Variants of a minibinder against the UPF0738 protein EM808_03440

The target is EM808_03440, a UPF0738 family protein from Bacillaceae. The binding site spans several strands bearing aliphatic and tyrosine side chains, a helical region rich in acidic and polar residues, and the adjoining loops.

Target sequence: MTEKLQILNAEIAETKVILKVDESYPVSQLTPKGQILVDSDSFAFIYIAEKEDEYIYIVLHKDIWPSIKEGLAANLKLYISNGNDNLELIDWKEEMEYLIDNIEGNGNYGEEMEQAVTSVFSK

The starting design is a helical minibinder of 69 residues that meets this site through its second and third helices and the loop between them.

Starting sequence: SNPIANAFNETFAILKKEMEKKLTPEEVEYYTKAHNKDAALLEEAEGKEAELVVQIVERGLFAIRNAVQ

Predicted complex (target, then binder):
């Protein structure tokens, strides 16, 4: 069973989008893989990271998508933070733009996911 | 060996020919770069994490089928 890392909240701080995770989570042990996948059933994008040769799924649930949209529009870098350590999620803008482009008008992702993504990210 | 990754690459090669009939060279390159990145992670994950393998294959197939419709 692959470990899922939940985001507690998201905020824009100067030139960054900061995704807050639990204070005790060992953020400094993560390696970002630079890929994002879709979990339609959970209404989430999944950023792939690694910890000690195990994959970690960083769950970008739709609750934080407005902050993600703002970060994309302003070309900001994306970080996760436990309050002590920060980790940049590399390649996130390219990956998100690719997925948004492919989901719009694409019935393969399911009508509800397509509508949810379009509702937030479309102009 | 990586039979899933091999099949993924072979499927893309076939569908790339269809993309070349409908899309500009820049658009074809856009999907090719995305495929190559997916294939690299798939080769790494195959035999190690089945859930990730399924998700990579789905991402690739959904994008290509949409592009050639």
């Amino acid at each position: 069973m692959t470990e899922k890392l939940q985001i507690l909240n998201a905020e824009i701080a100067e030139t960054k989008v900061i995704l807050k995770v639990d204070e005790s989570y060992p953020v400094s042990q993560l390696t970002p893989k630079g890929q994002i996948l879709v979990d339609s059933d959970s209404f989430a994008f999944i950023y792939i990271a690694e910890k000690e040769d195990e994959y970690i799924y960083i769950v970008l649930h739709k609750d934080i998508w407005p902050s993600i949209k703002e970060g994309l529009a302003a070309n900001l870098k994306l970080y996760i933070s436990n309050g002590n350590d920060n980790l940049e999620l590399i390649d996130w803008k390219e990956e998100m733009e690719y997925l948004i482009d492919n989901i719009e008008g694409n019935g393969n992702y399911g009508e509800e996911m397509e509508q949810a993504v379009t509702s937030v990210f479309s102009k | 060996s990586n039979p899933i990754a091999n099949a993924f690459n072979e499927t893309f090669a076939i569908l790339k020919k269809e993309m070349e009939k409908k899309l500009t060279p820049e658009e074809v390159e856009y999907y090719t770069k995305a495929h190559n990145k997916d294939a690299a992670l798939l080769e790494e994950a195959e035999g190690k994490e089945a859930e990730l393998v399924v998700q990579i294959v789905e991402r690739g197939l959904f994008a290509i089928r949409n592009a050639v419709q």

All structures and effects on binding described here come from computation, not from experiment. Each step makes one mutation in the running best, initially the starting design, and only an improvement is carried forward.

1. For the binder carrying valine in place of Leu52, in helix 3, predicted association is disfavored relative to the running best. Leucine rests against target Ile48 and Tyr55, and its backbone hydrogen bonds to Tyr57. Valine touches both tyrosines but loses Ile48 and that bond, suggesting that it is too short to fill the space over the strands.

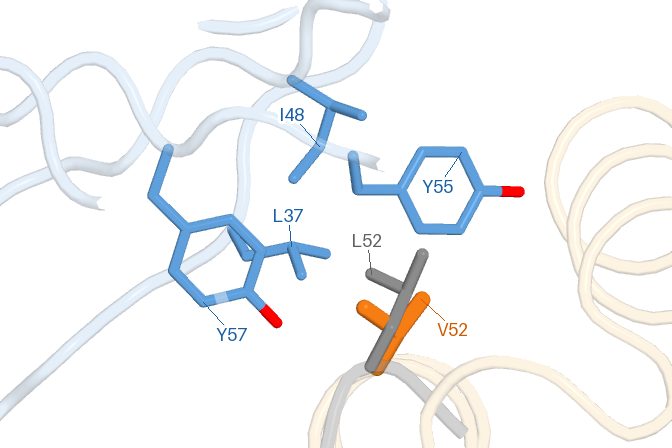
Valine (orange) in place of binder Leu52 (gray), with target Leu37, Ile48, Tyr55 and Tyr57 in blue. Here and below, any dashes link polar atoms that lie close in one sampled model; the text counts only contacts that most of the models share.

2. With methionine in place of Leu52, the binder is predicted to fall far short of the running best. The variant cannot be placed reliably on the target, so contacts offer no explanation. A flexible, unbranched chain may be a poor substitute for the shape of leucine.

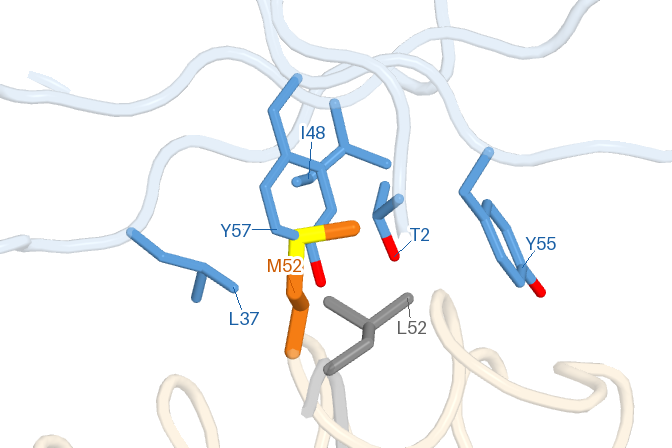
Methionine in place of Leu52, overlaid on the earlier pose, with target Leu37, Ile48, Tyr55 and Tyr57.

3. The expected effect on affinity of aspartate in place of Arg65, late in helix 3, is beneficial. Arginine only grazes target Asn108, whereas aspartate hydrogen bonds to it, plausibly because a short acceptor is better placed to meet the amide. Binder Tyr30 also gains a hydrogen bond to target Asp101. The mutation is carried forward.

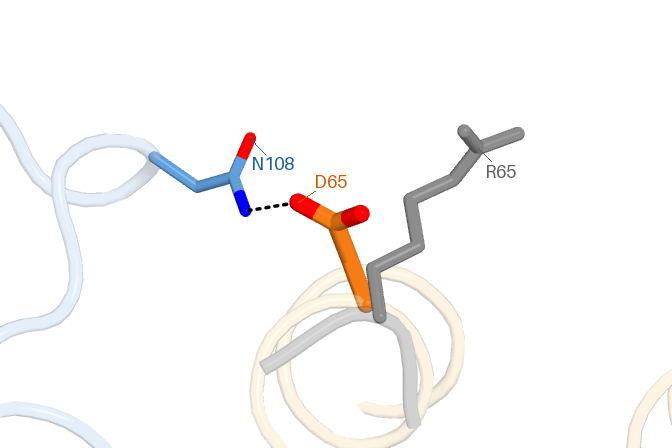
Aspartate in place of Arg65, with target Asn108.

4. The variant with methionine in place of Gln55, in helix 3, gains greatly in predicted affinity. Glutamine makes only marginal contact with target Leu37 and Tyr57; methionine packs against both, and its nonpolar chain probably suits this hydrophobic patch better than an amide. Elsewhere, binder Glu49 gains a hydrogen bond to target Tyr57, Glu51 a salt bridge to target Lys4, and Arg59 contact with target Leu99, while binder Lys33 loses its salt bridge to target Glu94. Met55 joins Asp65 in the running best.

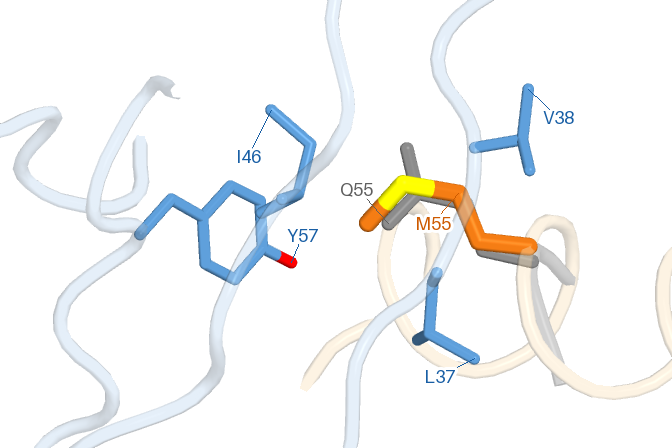
Methionine in place of Gln55, with target Leu37, Val38, Ile46 and Tyr57.

5. For the binder carrying arginine in place of Lys37, in helix 2, modelled association is less favorable than for the running best. Lysine forms salt bridges with target Asp91 and Glu95, hydrogen bonds to the Gly34 backbone, and lies along Gln35 and Glu95. Arginine pairs with target Glu94 and Glu95 but gives up Asp91, Gly34 and the packing. Positive charge alone seems insufficient here.

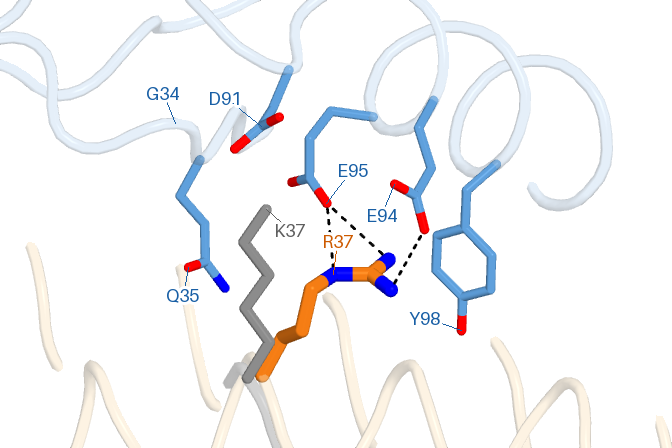
Arginine in place of Lys37, with target Gly34, Gln35, Asp91, Glu94 and Glu95.

6. With isoleucine in place of Leu52, the binder is predicted to match the running best. Isoleucine preserves the contacts with target Ile48 and Tyr55 and the backbone hydrogen bond to Tyr57, and adds packing against Tyr57. A branched side chain of the same size apparently serves equally well. Leu52 is retained.

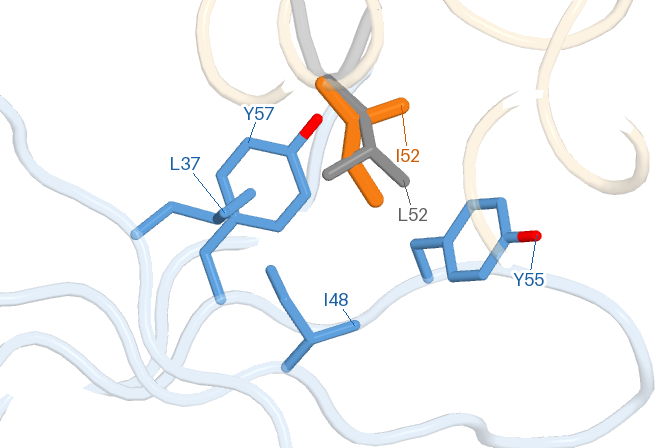
Isoleucine in place of Leu52, with target Leu37, Ile48, Tyr55 and Tyr57.

7. The computed effect on affinity of threonine in place of Lys37 is strongly detrimental. No dependable bound structure emerges. Threonine is short and neutral, so it presumably cannot replace the salt bridges from lysine to target Asp91 and Glu95.

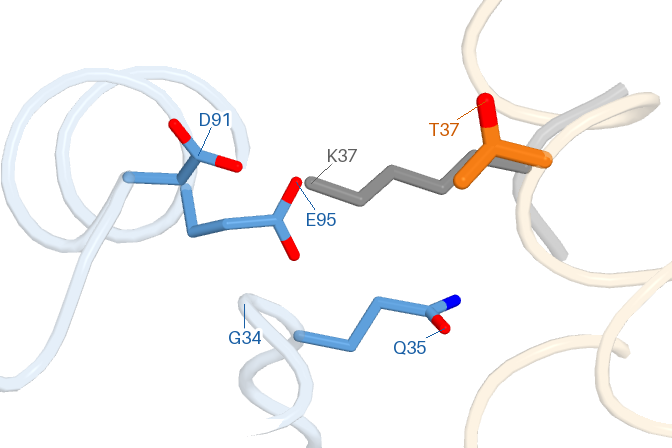
Threonine in place of Lys37, overlaid on the earlier pose, with target Gly34, Gln35, Asp91 and Glu95.

8. The variant with tryptophan in place of Leu52 loses much of its predicted affinity. The indole touches target Leu37, Tyr55 and Tyr57 but misses Ile48, which leucine reaches. Binder Ala45 also parts from target Tyr55, and binder Tyr30 loses its hydrogen bond to target Asp101, suggesting that the bulky ring shifts helix 2.

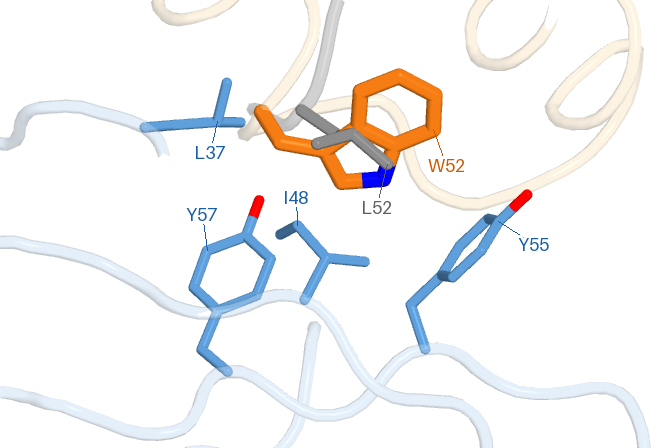
Tryptophan in place of Leu52, with target Leu37, Ile48, Tyr55 and Tyr57.

9. For the binder carrying methionine in place of Phe62, in helix 3, predicted association is on par with the running best. Phenylalanine lies against target Asn108 and Tyr109, with a backbone hydrogen bond to Asn106; methionine keeps only Tyr109. Nearby contacts rearrange and may compensate, including a new hydrogen bond from binder Asn66 to target Asn102. Phe62 stays.

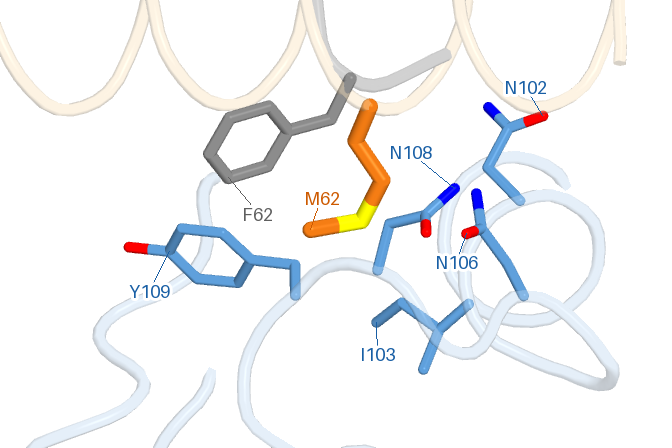
Methionine in place of Phe62, with target Asn102, Asn106, Asn108 and Tyr109.

10. With tyrosine in place of Leu52, the binder is expected to underperform the running best by a wide margin. Tyrosine keeps the contacts of leucine, reaches target Leu37 and hydrogen bonds to Gln35. However, binder Lys37 loses its hold on target Gln35 and Asp91. The ring appears to gain local contacts at the expense of the lysine network.

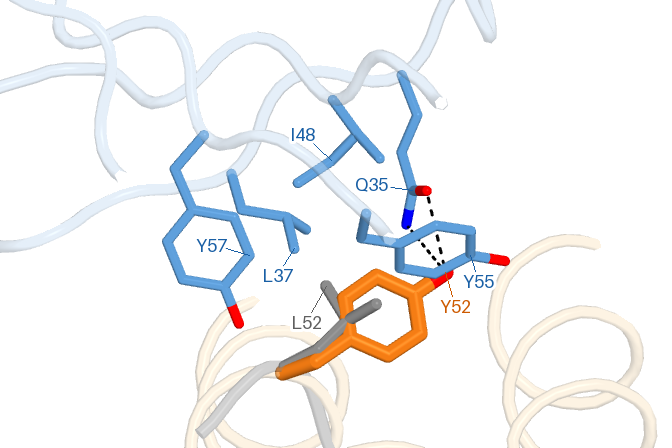
Tyrosine in place of Leu52, with target Gln35, Leu37, Ile48, Tyr55 and Tyr57.

11. The predicted effect on affinity of tryptophan in place of Lys48, in the binder loop, is severely detrimental. Both side chains touch target Tyr55, but only lysine hydrogen bonds to the backbone of target Asp53. Despite some new contacts elsewhere, packing is lost between binder Glu49 and target Tyr55 and between binder Leu52 and target Ile48, so the indole may unsettle the fit around the loop.

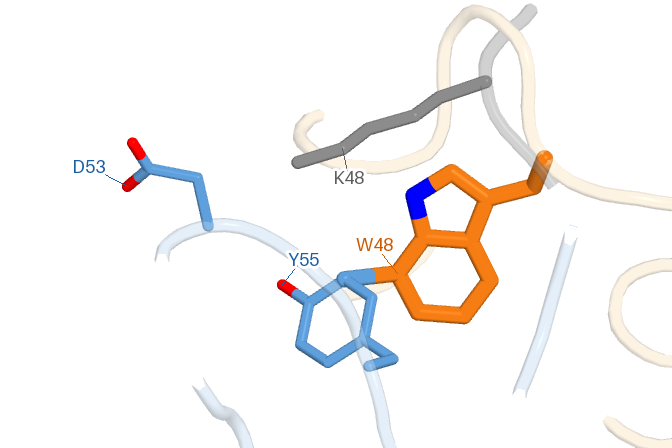
Tryptophan in place of Lys48, with target Asp53 and Tyr55.

12. The variant with aspartate in place of Glu49, in the same loop, gains predicted affinity. Aspartate keeps the hydrogen bonds to target Thr2 and Tyr57 and the contact with Tyr55, while shedding the packing against Thr2. Binder Leu52 now also packs against target Tyr57. These small differences do not clearly explain the gain, although a shorter chain may make the same bonds with less loss of flexibility. Asp49 is carried forward.

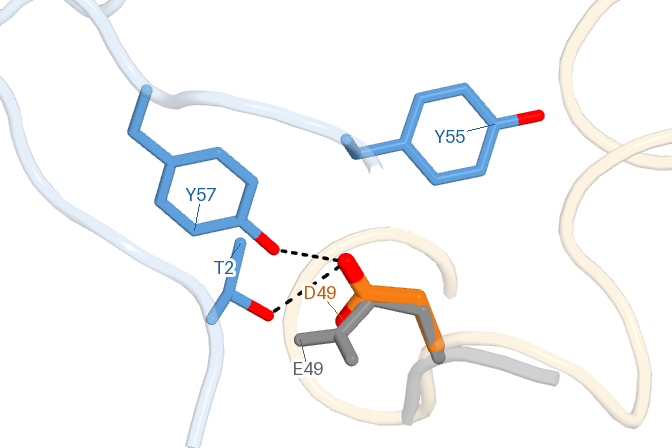
Aspartate in place of Glu49, with target Thr2, Tyr55 and Tyr57.

13. For the binder carrying leucine in place of Asp38, in helix 2, computed association is strongly disfavored relative to the running best. Aspartate hydrogen bonds to target Gln35, which a leucine side chain cannot do. That loss is only a possible cause, because the position of this variant on the target is uncertain.

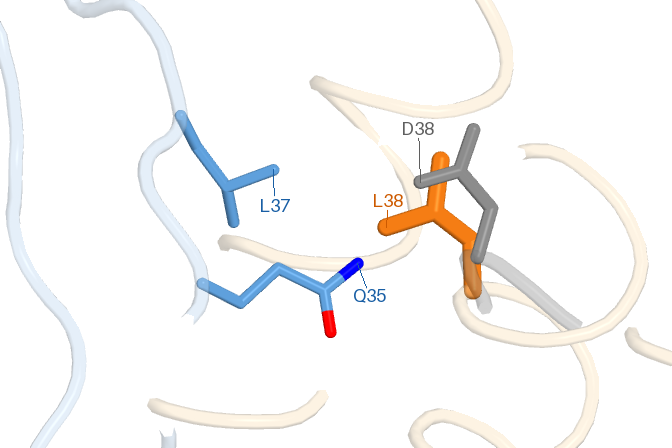
Leucine in place of Asp38, overlaid on the earlier pose, with target Gln35 and Leu37.

14. With serine in place of Asp38, the binder is predicted to equal the running best. Serine maintains the hydrogen bond to target Gln35, and binder Leu41 gains contact with target Ile48. Together with the previous step, this suggests that a small polar group matters more here than negative charge. Asp38 is retained.

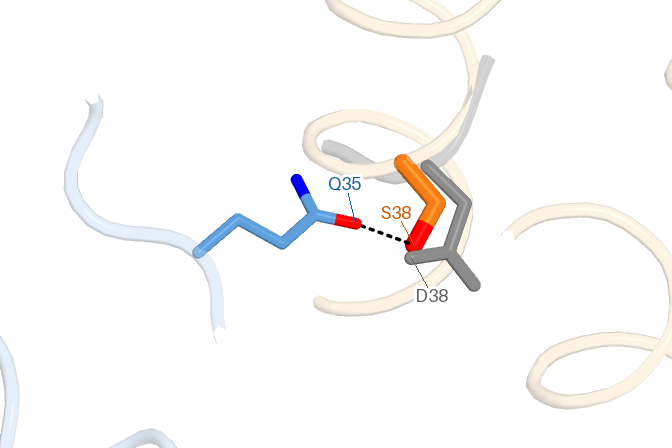
Serine in place of Asp38, with target Gln35.

15. The expected effect on affinity of leucine in place of Ala45, late in helix 2, is highly detrimental. Like alanine, leucine sits against target Tyr55, but binder Asp49 loses its contact with that ring. The likely reading is that the helix approaches the tyrosine too closely to accommodate a larger side chain.

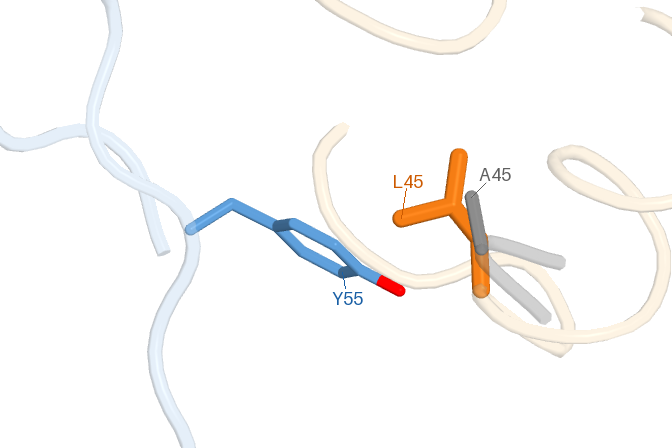
Leucine in place of Ala45, with target Tyr55.

16. The variant with valine in place of Leu41, in helix 2, loses predicted affinity. Leucine spans target Gln35 and Tyr55, whereas valine reaches only Gln35. Binder Lys37, one turn away, also loses its salt bridge to target Asp91 and its packing against Gln35 and Glu95. The longer reach of leucine may help seat this stretch of helix.

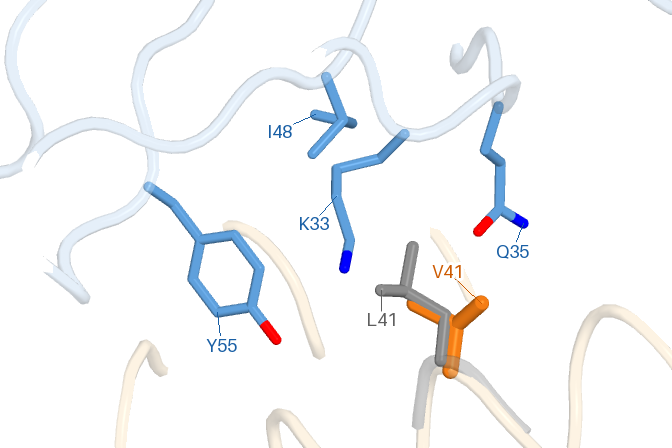
Valine in place of Leu41, with target Lys33, Gln35, Ile48 and Tyr55.

17. For the binder carrying tryptophan in place of Ala45, predicted association is far less favorable than for the running best. Despite its size, tryptophan only brushes target Tyr55, against which alanine packs. Binder Asp49 again loses that tyrosine, and binder Lys37 loses target Asp91. A new hydrogen bond from binder Tyr31 to target Asn102 evidently does not compensate, supporting the inference that space at position 45 is limited.

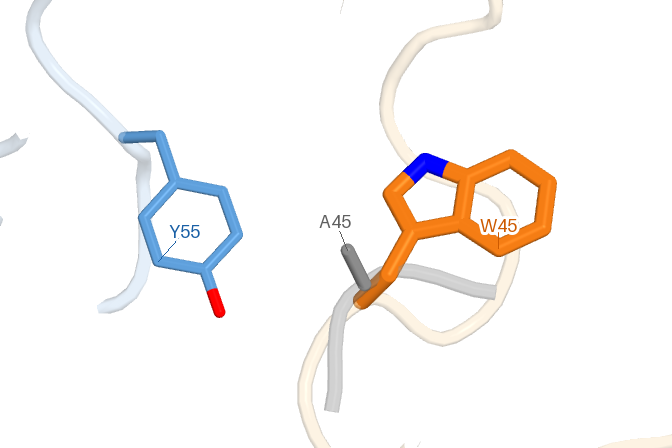
Tryptophan in place of Ala45, with target Tyr55.

18. With tryptophan in place of Ile56, in helix 3, the binder is predicted to bind much more weakly than the running best. Isoleucine contacts target Leu37, and tryptophan extends to Gln35 as well. Binder Lys37 loses its packing against target Gln35 and its salt bridge to Asp91, and binder Tyr30 loses its bond to target Asp101. As in step 10, a ring beside target Gln35 appears to displace the lysine.

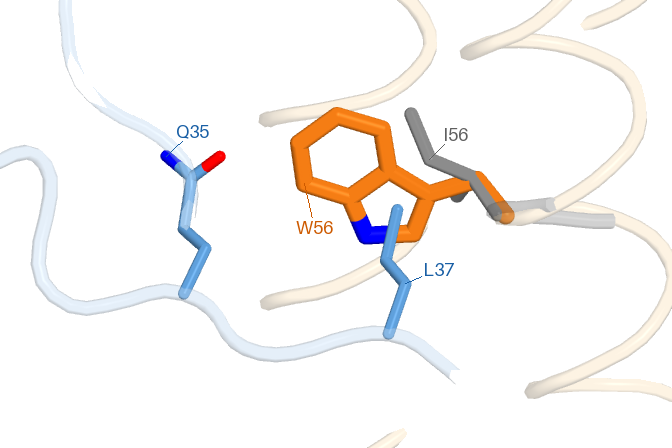
Tryptophan in place of Ile56, with target Gln35 and Leu37.

19. For serine in place of Tyr30, in helix 2, essentially no effect on affinity is expected. Tyrosine lies against target Tyr98 and hydrogen bonds to Asp101 and Asn102, while serine makes no persistent contact. The contacts do not explain this tolerance, which suggests that the Tyr30 bond gained or lost in earlier steps contributes little. Tyr30 stays.

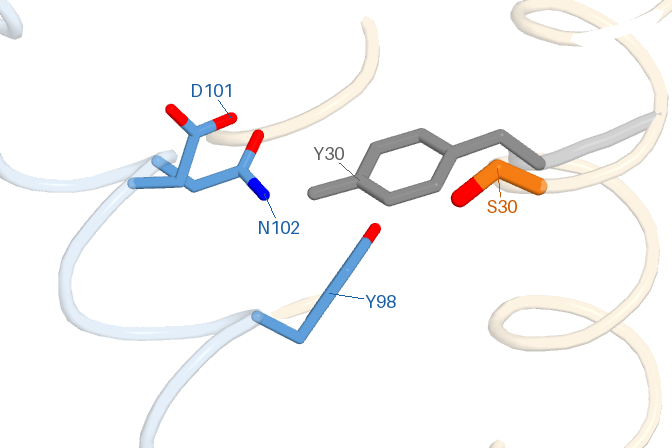
Serine in place of Tyr30, with target Tyr98, Asp101 and Asn102.

The best design overall is that of step 12, with aspartate in place of Glu49, methionine in place of Gln55 and aspartate in place of Arg65. Its predicted binding is far better than that of the starting design, and its interface is modelled with confidence.

Final sequence: SNPIANAFNETFAILKKEMEKKLTPEEVEYYTKAHNKDAALLEEAEGKDAELVVMIVERGLFAIDNAVQ

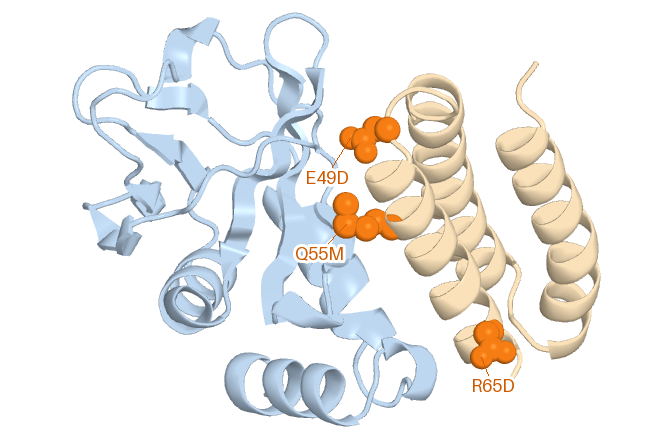
The final complex, with the target in pale blue, the binder in pale orange, and binder Asp49, Met55 and Asp65 as orange spheres.

Over the target strands, the predictions favor closely fitted nonpolar side chains against Leu37, Ile46, Ile48, Tyr55 and Tyr57. On the binder, this means methionine at 55, leucine or isoleucine at 52, leucine at 41, isoleucine at 56 and a small alanine at 45.

Around that patch, they favor specific polar partners: lysine at 37 for target Gly34, Asp91 and Glu95; aspartate or serine at 38 for target Gln35; lysine at 48 for the backbone of target Asp53; aspartate at 49 for target Thr2 and Tyr57; and aspartate at 65 for target Asn108. Binder Glu44, Glu51 and Arg59 form modelled salt bridges, but their importance is untested. Binder position 30 tolerates serine, and 62 tolerates methionine.

The predictions disfavor large rings at binder positions 45, 48, 52 and 56, even where these add contacts. They also disfavor valine at 41 or 52, methionine at 52, leucine at 38 or 45, and arginine or threonine at 37.